Client: The target, a DinB-like domain-containing protein from Bacillaceae, has an arginine in a positively charged loop beside a patch of aromatic side chains. I have a minibinder for that site.

The target sequence is: MERTLSQFKSVGGYIQGLTSEEPHDELYEPIAEGKWSIREIVGHMHMWDRYLLEKMVPQMEDEARLPVFPDHDSFNRDAINGLEGLSVEEITDLFVKTRTKLVKALDGVDPDIRFTIGEGKRRFSPESFVKMFVKHDKHHVLQMEKKFEDDRNRRVRK

The starting binder is: MTPKERYYRDLIARIEAGMPREEAERIVYAILSLPLEEDPDSPAGLLLDTAYAKVTLWDDFFKQ

Predicted structure:
């Protein structure tokens, strides 16, 4: 569990470093046609972390039934709309702050509990639950790295 | 590798290869509704959770 939480926590500082190294305007451009921008991806990650911190982790106890994950389309639409007026710097700061609180909350959970989500019968441990989001983070980090590589290539002034 | 591990690896590969969203959700949610192996940290458990994460959290597979 400690290694998994350390990995989960480290993503905040990594993303903060990545975004600080790139031209500001490119962070607001969609990563591809019809997709989110870097700003929106970080905001999406922040809003999911906020949901976990506020709605799911506080209910973690042995044999609990946690709330169902929200509908993707509506949750993400509301999350993105909720970023209106915030800079990428503000959103990144919120992500780092929320992730830090979330990791602290998870560190306080008994690692030997088992729980279900929604009406499913799949039993999770706190670690197996966090590992789903570690994988989700890796997915988005790879998207960001690809976008930054593509942007640098477009800027080629060899 | 157990037959269940192979099934979940194959499912993940099919999802990554472009399985339609509704089909992926139907398959994964049906599996999650069954009484499953107790150990969430087993290799099969981790693979199932990967499939679950892809249909639940990996929104840009399903945003287009």
């Amino acid at each position: 569990m400690e290694r998994t939480l350390s990995q989960f926590k480290s993503v905040g500082g990594y993303i903060q470093g990545l975004t600080s190294e790139e031209p500001h305007d490119e962070l607001y451009e969609p990563i591809a046609e019809g997709k989110w921008s870097i700003r929106e991806i970080v905001g999406h990650m922040h809003m999911w972390d906020r949901y976990l911190l506020e709605k799911m982790v506080p209910q973690m106890e042995d044999e609990a039934r946690l709330p169902v994950f929200p509908d993707h389309d509506s949750f993400n639409r509301d999350a993105i709309n909720g970023l209106e007026g915030l800079s990428v710097e503000e959103i990144t700061d919120l992500f780092v702050k929320t992730r830090t609180k979330l990791v602290k909350a998870l560190d306080g959970v008994d690692p030997d509990i088992r729980f279900t989500i929604g009406e499913g019968k799949r039993r999770f441990s706190p670690e197996s639950f966090v590992k789903m989001f570690v994988k989700h983070d890796k997915h988005h980090v790879l998207q960001m790295e690809k976008k930054f590589e593509d942007d640098r290539n477009r800027r080629v002034r060899k | 590798m157990t037959p269940k591990e192979r099934y979940y690896r194959d499912l993940i590969a099919r999802i990554e290869a472009g399985m339609p969203r509704e089909e992926a959700e139907r398959i994964v949610y049906a599996i999650l509704s069954l009484p499953l192996e107790e150990d969430p940290d087993s290799p099969a458990g981790l693979l199932l959770d990967t499939a679950y994460a892809k249909v639940t959290l990996w929104d840009d597979f399903f945003k287009q």

Consultant: Every contact and outcome here is computed from predicted structures, and none is measured. Mutations are always in the binder, and each mutant is compared with the parent, the best design so far.

Client: What about aspartate in place of Pro40, with glutamate in place of Asp59?

Consultant: The pair is expected to make little difference, so the parent stays. Asp40 forms a salt bridge with the target's Arg114 but gives up proline's contacts with Phe124 and Ser125. Glu59 adds a hydrogen bond to the target's Asn76, while binder Asp41 loses one to Ser125. Gains and losses may cancel.

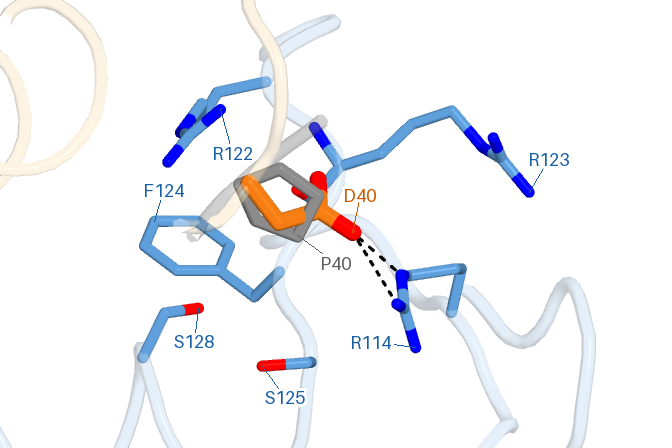
Aspartate in place of Pro40 near Arg114, Arg122 and Phe124, with the old side chain gray, the new one orange and target residues blue. In every panel, a dashed line is a polar contact in that particular model; a bond that most other predictions lack is treated as absent in the text.

Client: And aspartate in place of Tyr52, with proline in place of Asp60?

Consultant: That is expected to hurt badly, and no reliable binding arrangement emerges. Tyr52 lies against the target's Phe69, Phe124 and Met132, a greasy surface ill suited to a charge. Asp60 hydrogen-bonds to the target's His139 and Gln143, which proline's side chain cannot do, and proline may also distort the third helix. Either could be responsible.

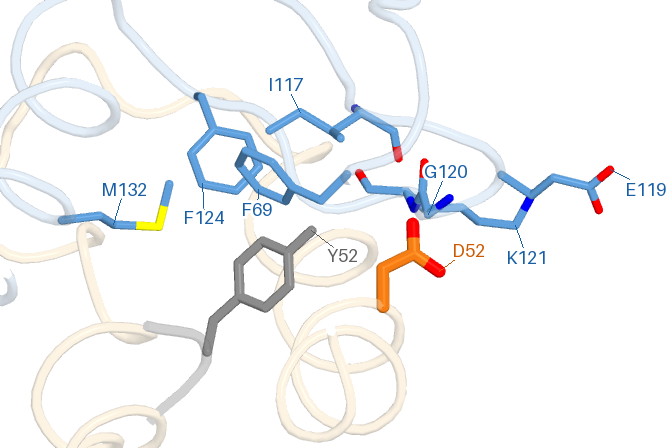
Aspartate in place of Tyr52, overlaid on the parent's pose near target Phe69, Phe124 and Met132.

Client: Tryptophan in place of Glu38, plus asparagine in place of Leu57?

Consultant: This mutant is expected to hurt, and its placement is uncertain. Glu38 is a loop residue with no lasting target contact, whereas Leu57 nestles among the target's Trp48, Phe133 and His136. I suspect the polar asparagine, though the pair does not isolate it.

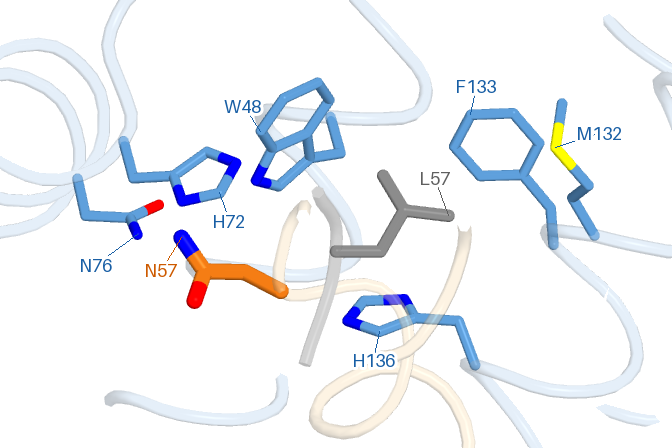
Asparagine in place of Leu57, overlaid on the parent's pose near target Trp48, Phe133 and His136.

Client: What does serine in place of Leu57 do alone?

Consultant: It is expected to hurt, again leaving no dependable model of the complex. Serine is small and polar, so it probably cannot fill the aromatic pocket that leucine occupies.

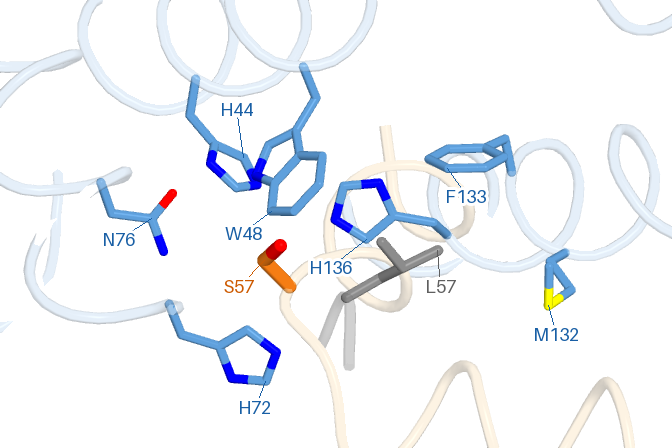
Serine in place of Leu57, overlaid on the parent's pose near target Trp48, Phe133 and His136.

Client: How about aspartate in place of Leu46?

Consultant: This is expected to help, and the mutant becomes the parent. Leu46, on the third helix, only grazes the target's Lys131 and Lys135. Aspartate makes a salt bridge with Lys135, so an acid seems the better match for these positive neighbors. Binder Asp59 also gains contact with the target's His72.

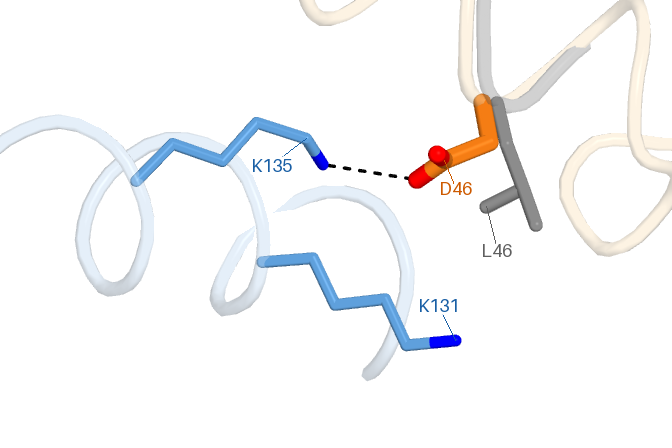
Aspartate in place of Leu46, beside target Lys131 and Lys135.

Client: Aspartate in place of Pro35, with glycine in place of Glu38?

Consultant: Together they are expected to hurt. Asp35 merely brushes the target's Lys121 and Arg122, and Gly38 loses glutamate's faint contact with Arg122. Trading proline away and adding glycine may loosen the binder's loop, outweighing a hydrogen bond gained between Thr50 and the target's Lys135.

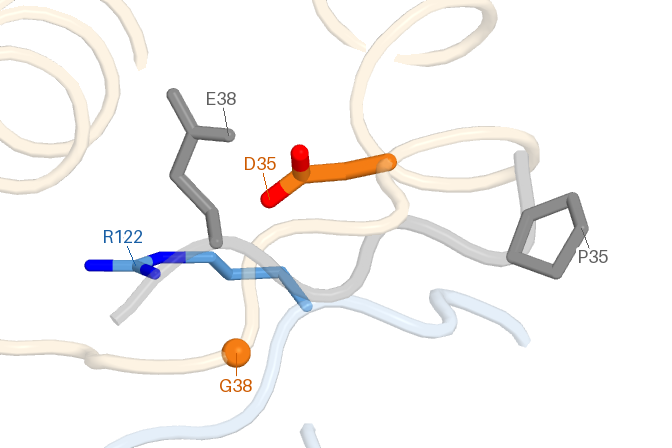
Aspartate in place of Pro35 and glycine in place of Glu38 near target Arg122, with the parent overlaid on the new pose.

Client: Methionine in place of Ala53, and valine in place of Leu57?

Consultant: The combination is expected to hurt, although both are hydrophobic. Met53 reaches beyond the target's Met132 to Phe133 and His136. Val57 keeps leucine's neighbors but loses the backbone hydrogen bond to His136. Methionine may crowd the pocket, or the shorter valine may fit it less well.

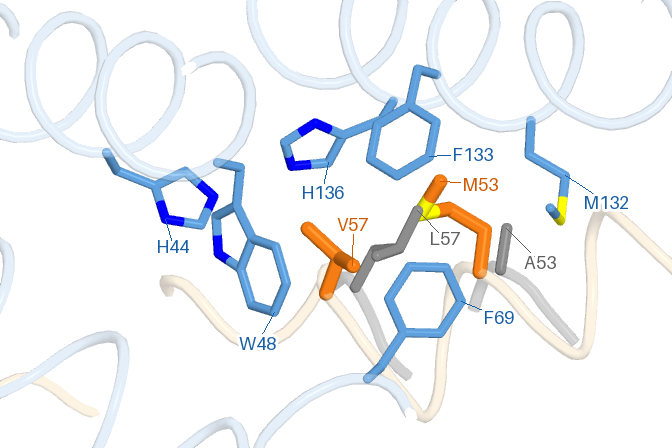
Methionine in place of Ala53 and valine in place of Leu57, near target Trp48, Met132, Phe133 and His136.

Client: Phenylalanine in place of Leu32, with glutamine in place of Leu57?

Consultant: These are expected to hurt a great deal, with no trustworthy placement on the target. Leu32, on the second helix, normally rests against the target's Arg122. Glutamine puts a polar amide where Leu57 meets aromatic rings, a likely problem, but phenylalanine may contribute.

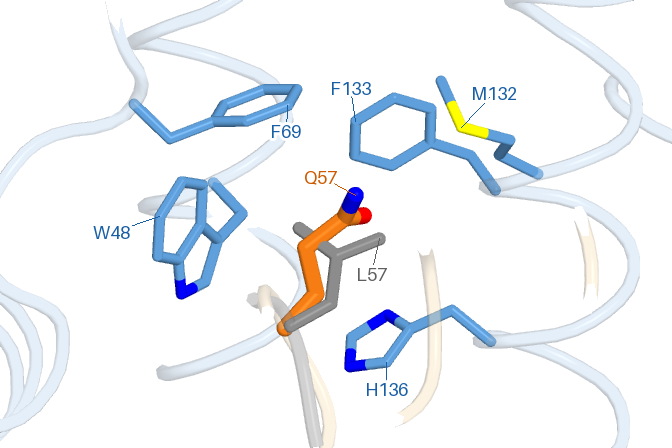
Glutamine in place of Leu57, near target Trp48, Phe133 and His136.

Client: Phenylalanine in place of Ser33, and tryptophan in place of Thr50?

Consultant: They are expected to hurt. Ser33 hardly reaches the target's Lys121, while Phe33 meets Glu119 and Gly120. Trp50 lies against the target's Lys135, as threonine does. Large rings may gain little beside such polar partners, though the contacts give no clear cause.

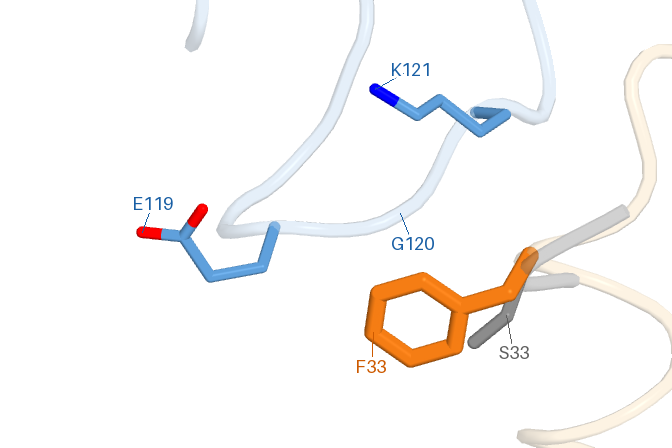
Phenylalanine in place of Ser33, beside target Glu119, Gly120 and Lys121.

Client: Glutamate in place of Leu36, with alanine in place of Phe62?

Consultant: This pair is expected to help, and both mutations join Asp46 in the new parent. Leu36 has no persistent contact in the previous parent, whereas Glu36 lies along the target's Arg122 and forms a salt bridge. Position 62 stays off the target, but binder Trp58 and Asp59 gain hydrogen bonds to His139. Charge pairing is a plausible explanation, although neither mutation is tested alone.

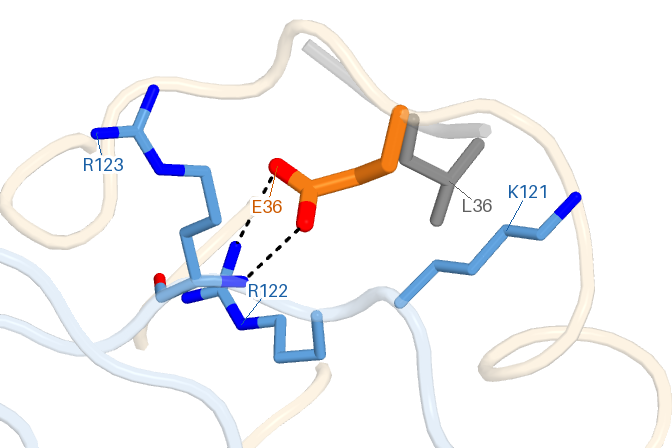
Glutamate in place of Leu36, near target Lys121, Arg122 and Arg123.

Client: Isoleucine in place of Glu25, and tyrosine in place of Lys54?

Consultant: That mutant is expected to hurt. Neither position engages the target, yet the loop contacts rearrange. Binder Glu36 loses Arg122 and Leu32 loses its backbone hydrogen bond to Lys121, while Glu37 and Asp41 pair with the target's Arg123 and Arg114. Any effect seems indirect.

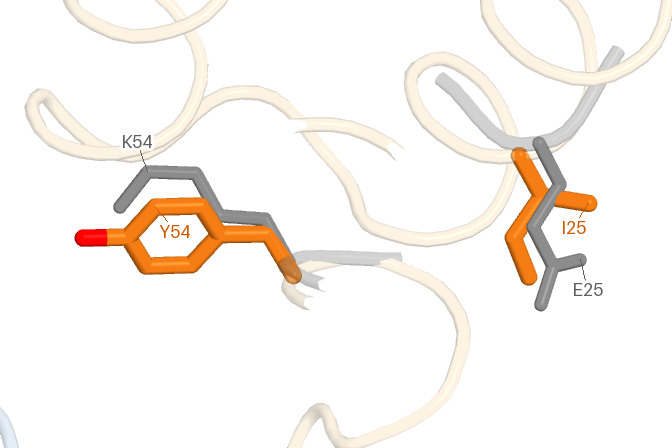
Isoleucine in place of Glu25 and tyrosine in place of Lys54, with no target residue close enough to draw.

Client: Isoleucine in place of Glu25, this time with lysine in place of Tyr29?

Consultant: It too is expected to hurt. Both sit on the second helix without holding the target, and the same exchange of loop contacts appears. The added positive charge may be unwelcome near this basic site, but that is a guess.

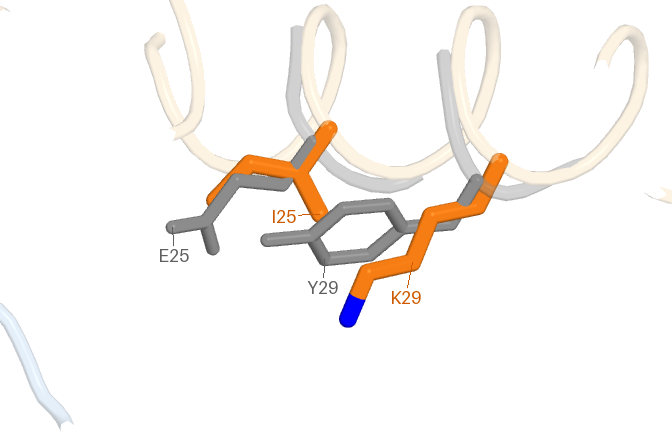
Isoleucine in place of Glu25 and lysine in place of Tyr29, with no target residue close enough to draw.

Client: Lysine in place of Tyr29, with tyrosine in place of Lys54?

Consultant: These are expected to hurt as well. Neither contacts the target, but binder Pro40 loses its backbone hydrogen bond to Arg122, Trp58 leaves Lys135, and Asp59 loses its bond to His139. The binder may be seated a little differently.

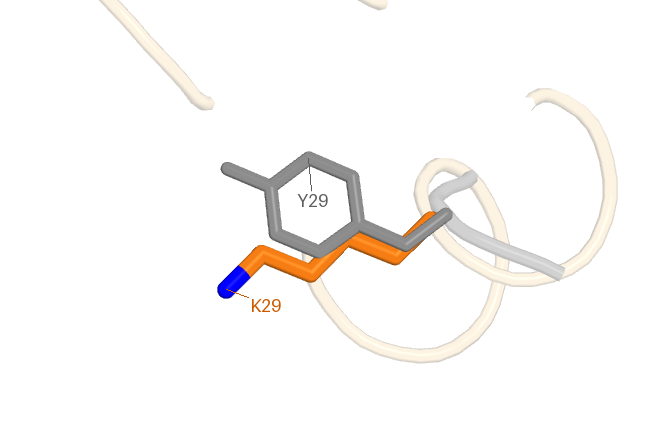
Lysine in place of Tyr29, with no target residue close enough to draw.

Client: Isoleucine in place of Glu25 by itself?

Consultant: Alone, it is expected to hurt. Neither side chain has a stable target contact and the interface looks unchanged, so the contacts do not explain it.

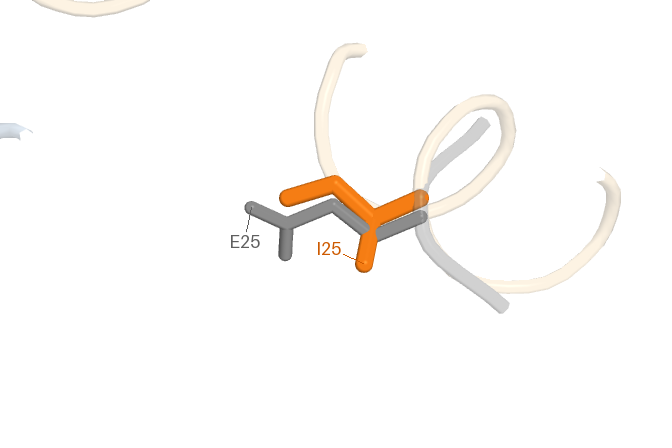
Isoleucine in place of Glu25, with no target residue close enough to draw.

Client: And just tyrosine in place of Lys54?

Consultant: On this parent it is expected to hurt. Position 54 is on the third helix but off the interface. Binder Glu36 again loses its salt bridge with the target's Arg122, and new links, including Asp41 to Arg114, apparently do not compensate.

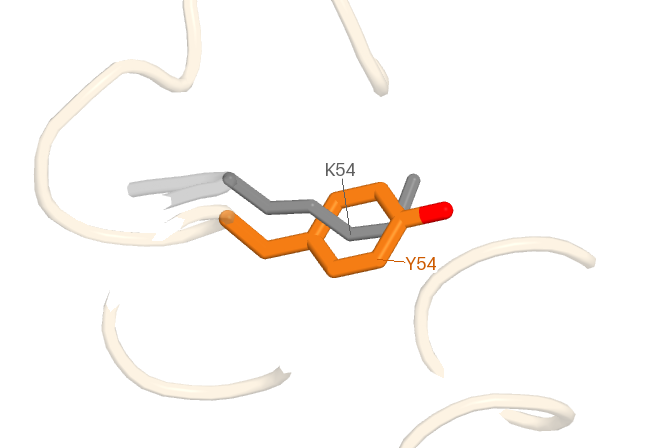
Tyrosine in place of Lys54, with no target residue close enough to draw.

Client: Isoleucine in place of Ser33, with lysine in place of Leu57?

Consultant: This is expected to hurt severely, and the predictions find no convincing way to dock it. Ser33 is peripheral, so the likelier cause is a charged lysine among the target's Trp48, Phe133 and His136, where it would be costly to bury.

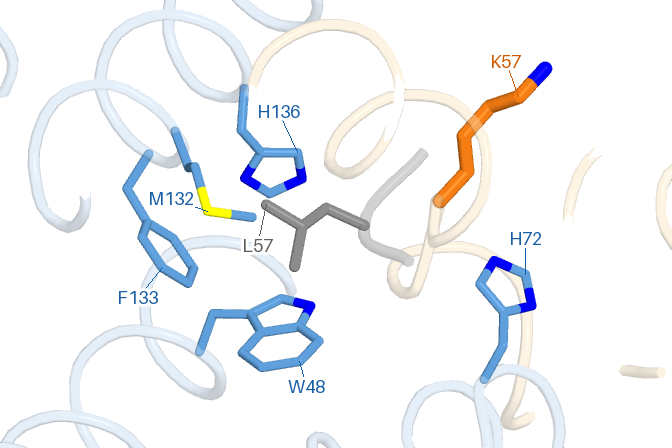
Lysine in place of Leu57, overlaid on the parent's pose near target Trp48, Phe133 and His136.

Client: Phenylalanine in place of Leu32, with asparagine in place of Asp39?

Consultant: The two are expected to hurt. Phe32 keeps leucine's contacts and also reaches the target's Phe124. However, Asn39 removes a negative charge at the fringe of Arg122, and binder Pro40 loses its backbone hydrogen bond to that arginine. Either mutation might unsettle the loop.

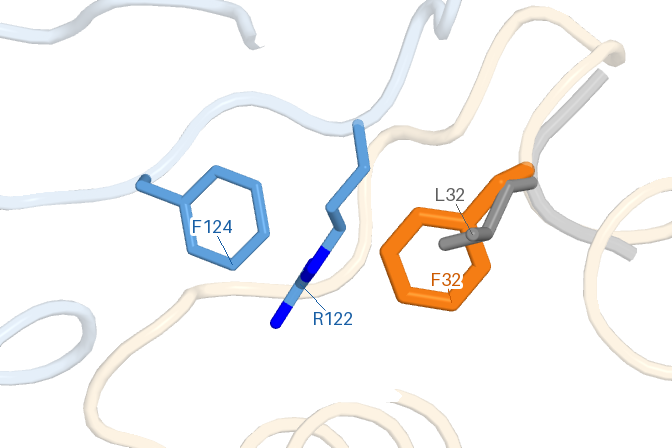
Phenylalanine in place of Leu32, beside target Arg122 and Phe124.

Client: Tyrosine in place of Lys54, with phenylalanine back in place of Ala62?

Consultant: This is expected to help greatly, and both are kept. Neither residue holds the target, but the binder shifts position. Its Glu37 and Asp41 form salt bridges with the target's Arg123 and Arg114, while Glu36 no longer lies along Arg122. Those bridges also appear in poorer mutants, so they cannot be the whole explanation. Since Tyr54 is unfavorable with Ala62, the rings may act together, though restoring Phe62 is never tested alone.

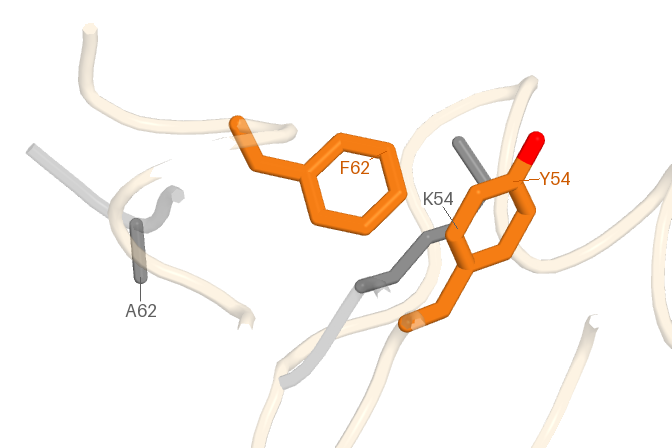
Tyrosine in place of Lys54 and phenylalanine in place of Ala62, with no target residue close enough to draw.

Client: Which design comes out best overall?

Consultant: That one, which is predicted to be far better than the start, with a confidently modelled interface. It carries Glu36, Asp46 and Tyr54, with the original Phe62 restored.

Its sequence is: MTPKERYYRDLIARIEAGMPREEAERIVYAILSLPEEEDPDSPAGDLLDTAYAYVTLWDDFFKQ

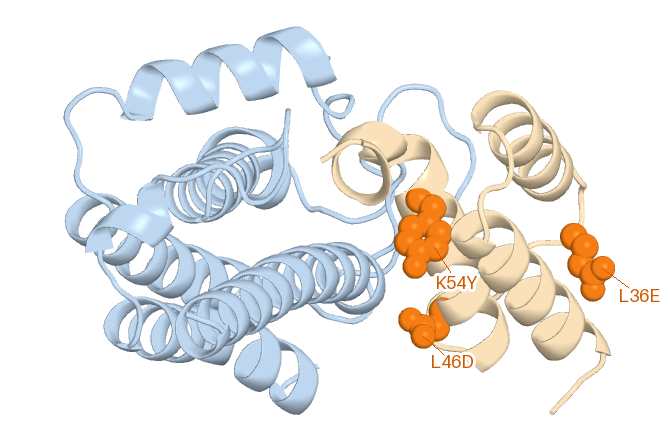
The final complex, with the target pale blue, the binder pale orange and side chains that differ from the start as orange spheres.

Client: So what does this target want from a binder?

Consultant: The predictions favor a hydrophobic center flanked by acids. Binder Leu57 meets the target's Trp48, His72 and Phe133, while Tyr52 and Ala53 cover Met132, and Tyr52 and Pro40 touch Phe124. Around them, binder Glu37, Asp41, Asp46 and Asp49 pair with the target's Arg123, Arg114, Lys135 and Arg122, respectively. Of these, only Asp46 has its benefit isolated. Near the binder's end, Asp60 hydrogen-bonds to the target's His44, Trp48, Asn76 and His136, and Phe61 lies against Lys135, His136 and His139.

The predictions argue against polar or charged residues at binder position 57, replacing Tyr52 and Asp60 together with aspartate and proline, and adding bulk at the edges merely to gain contact. They also favor judging positions off the interface, such as 54 and 62, in combination, because these can change how the whole binder is modelled to sit.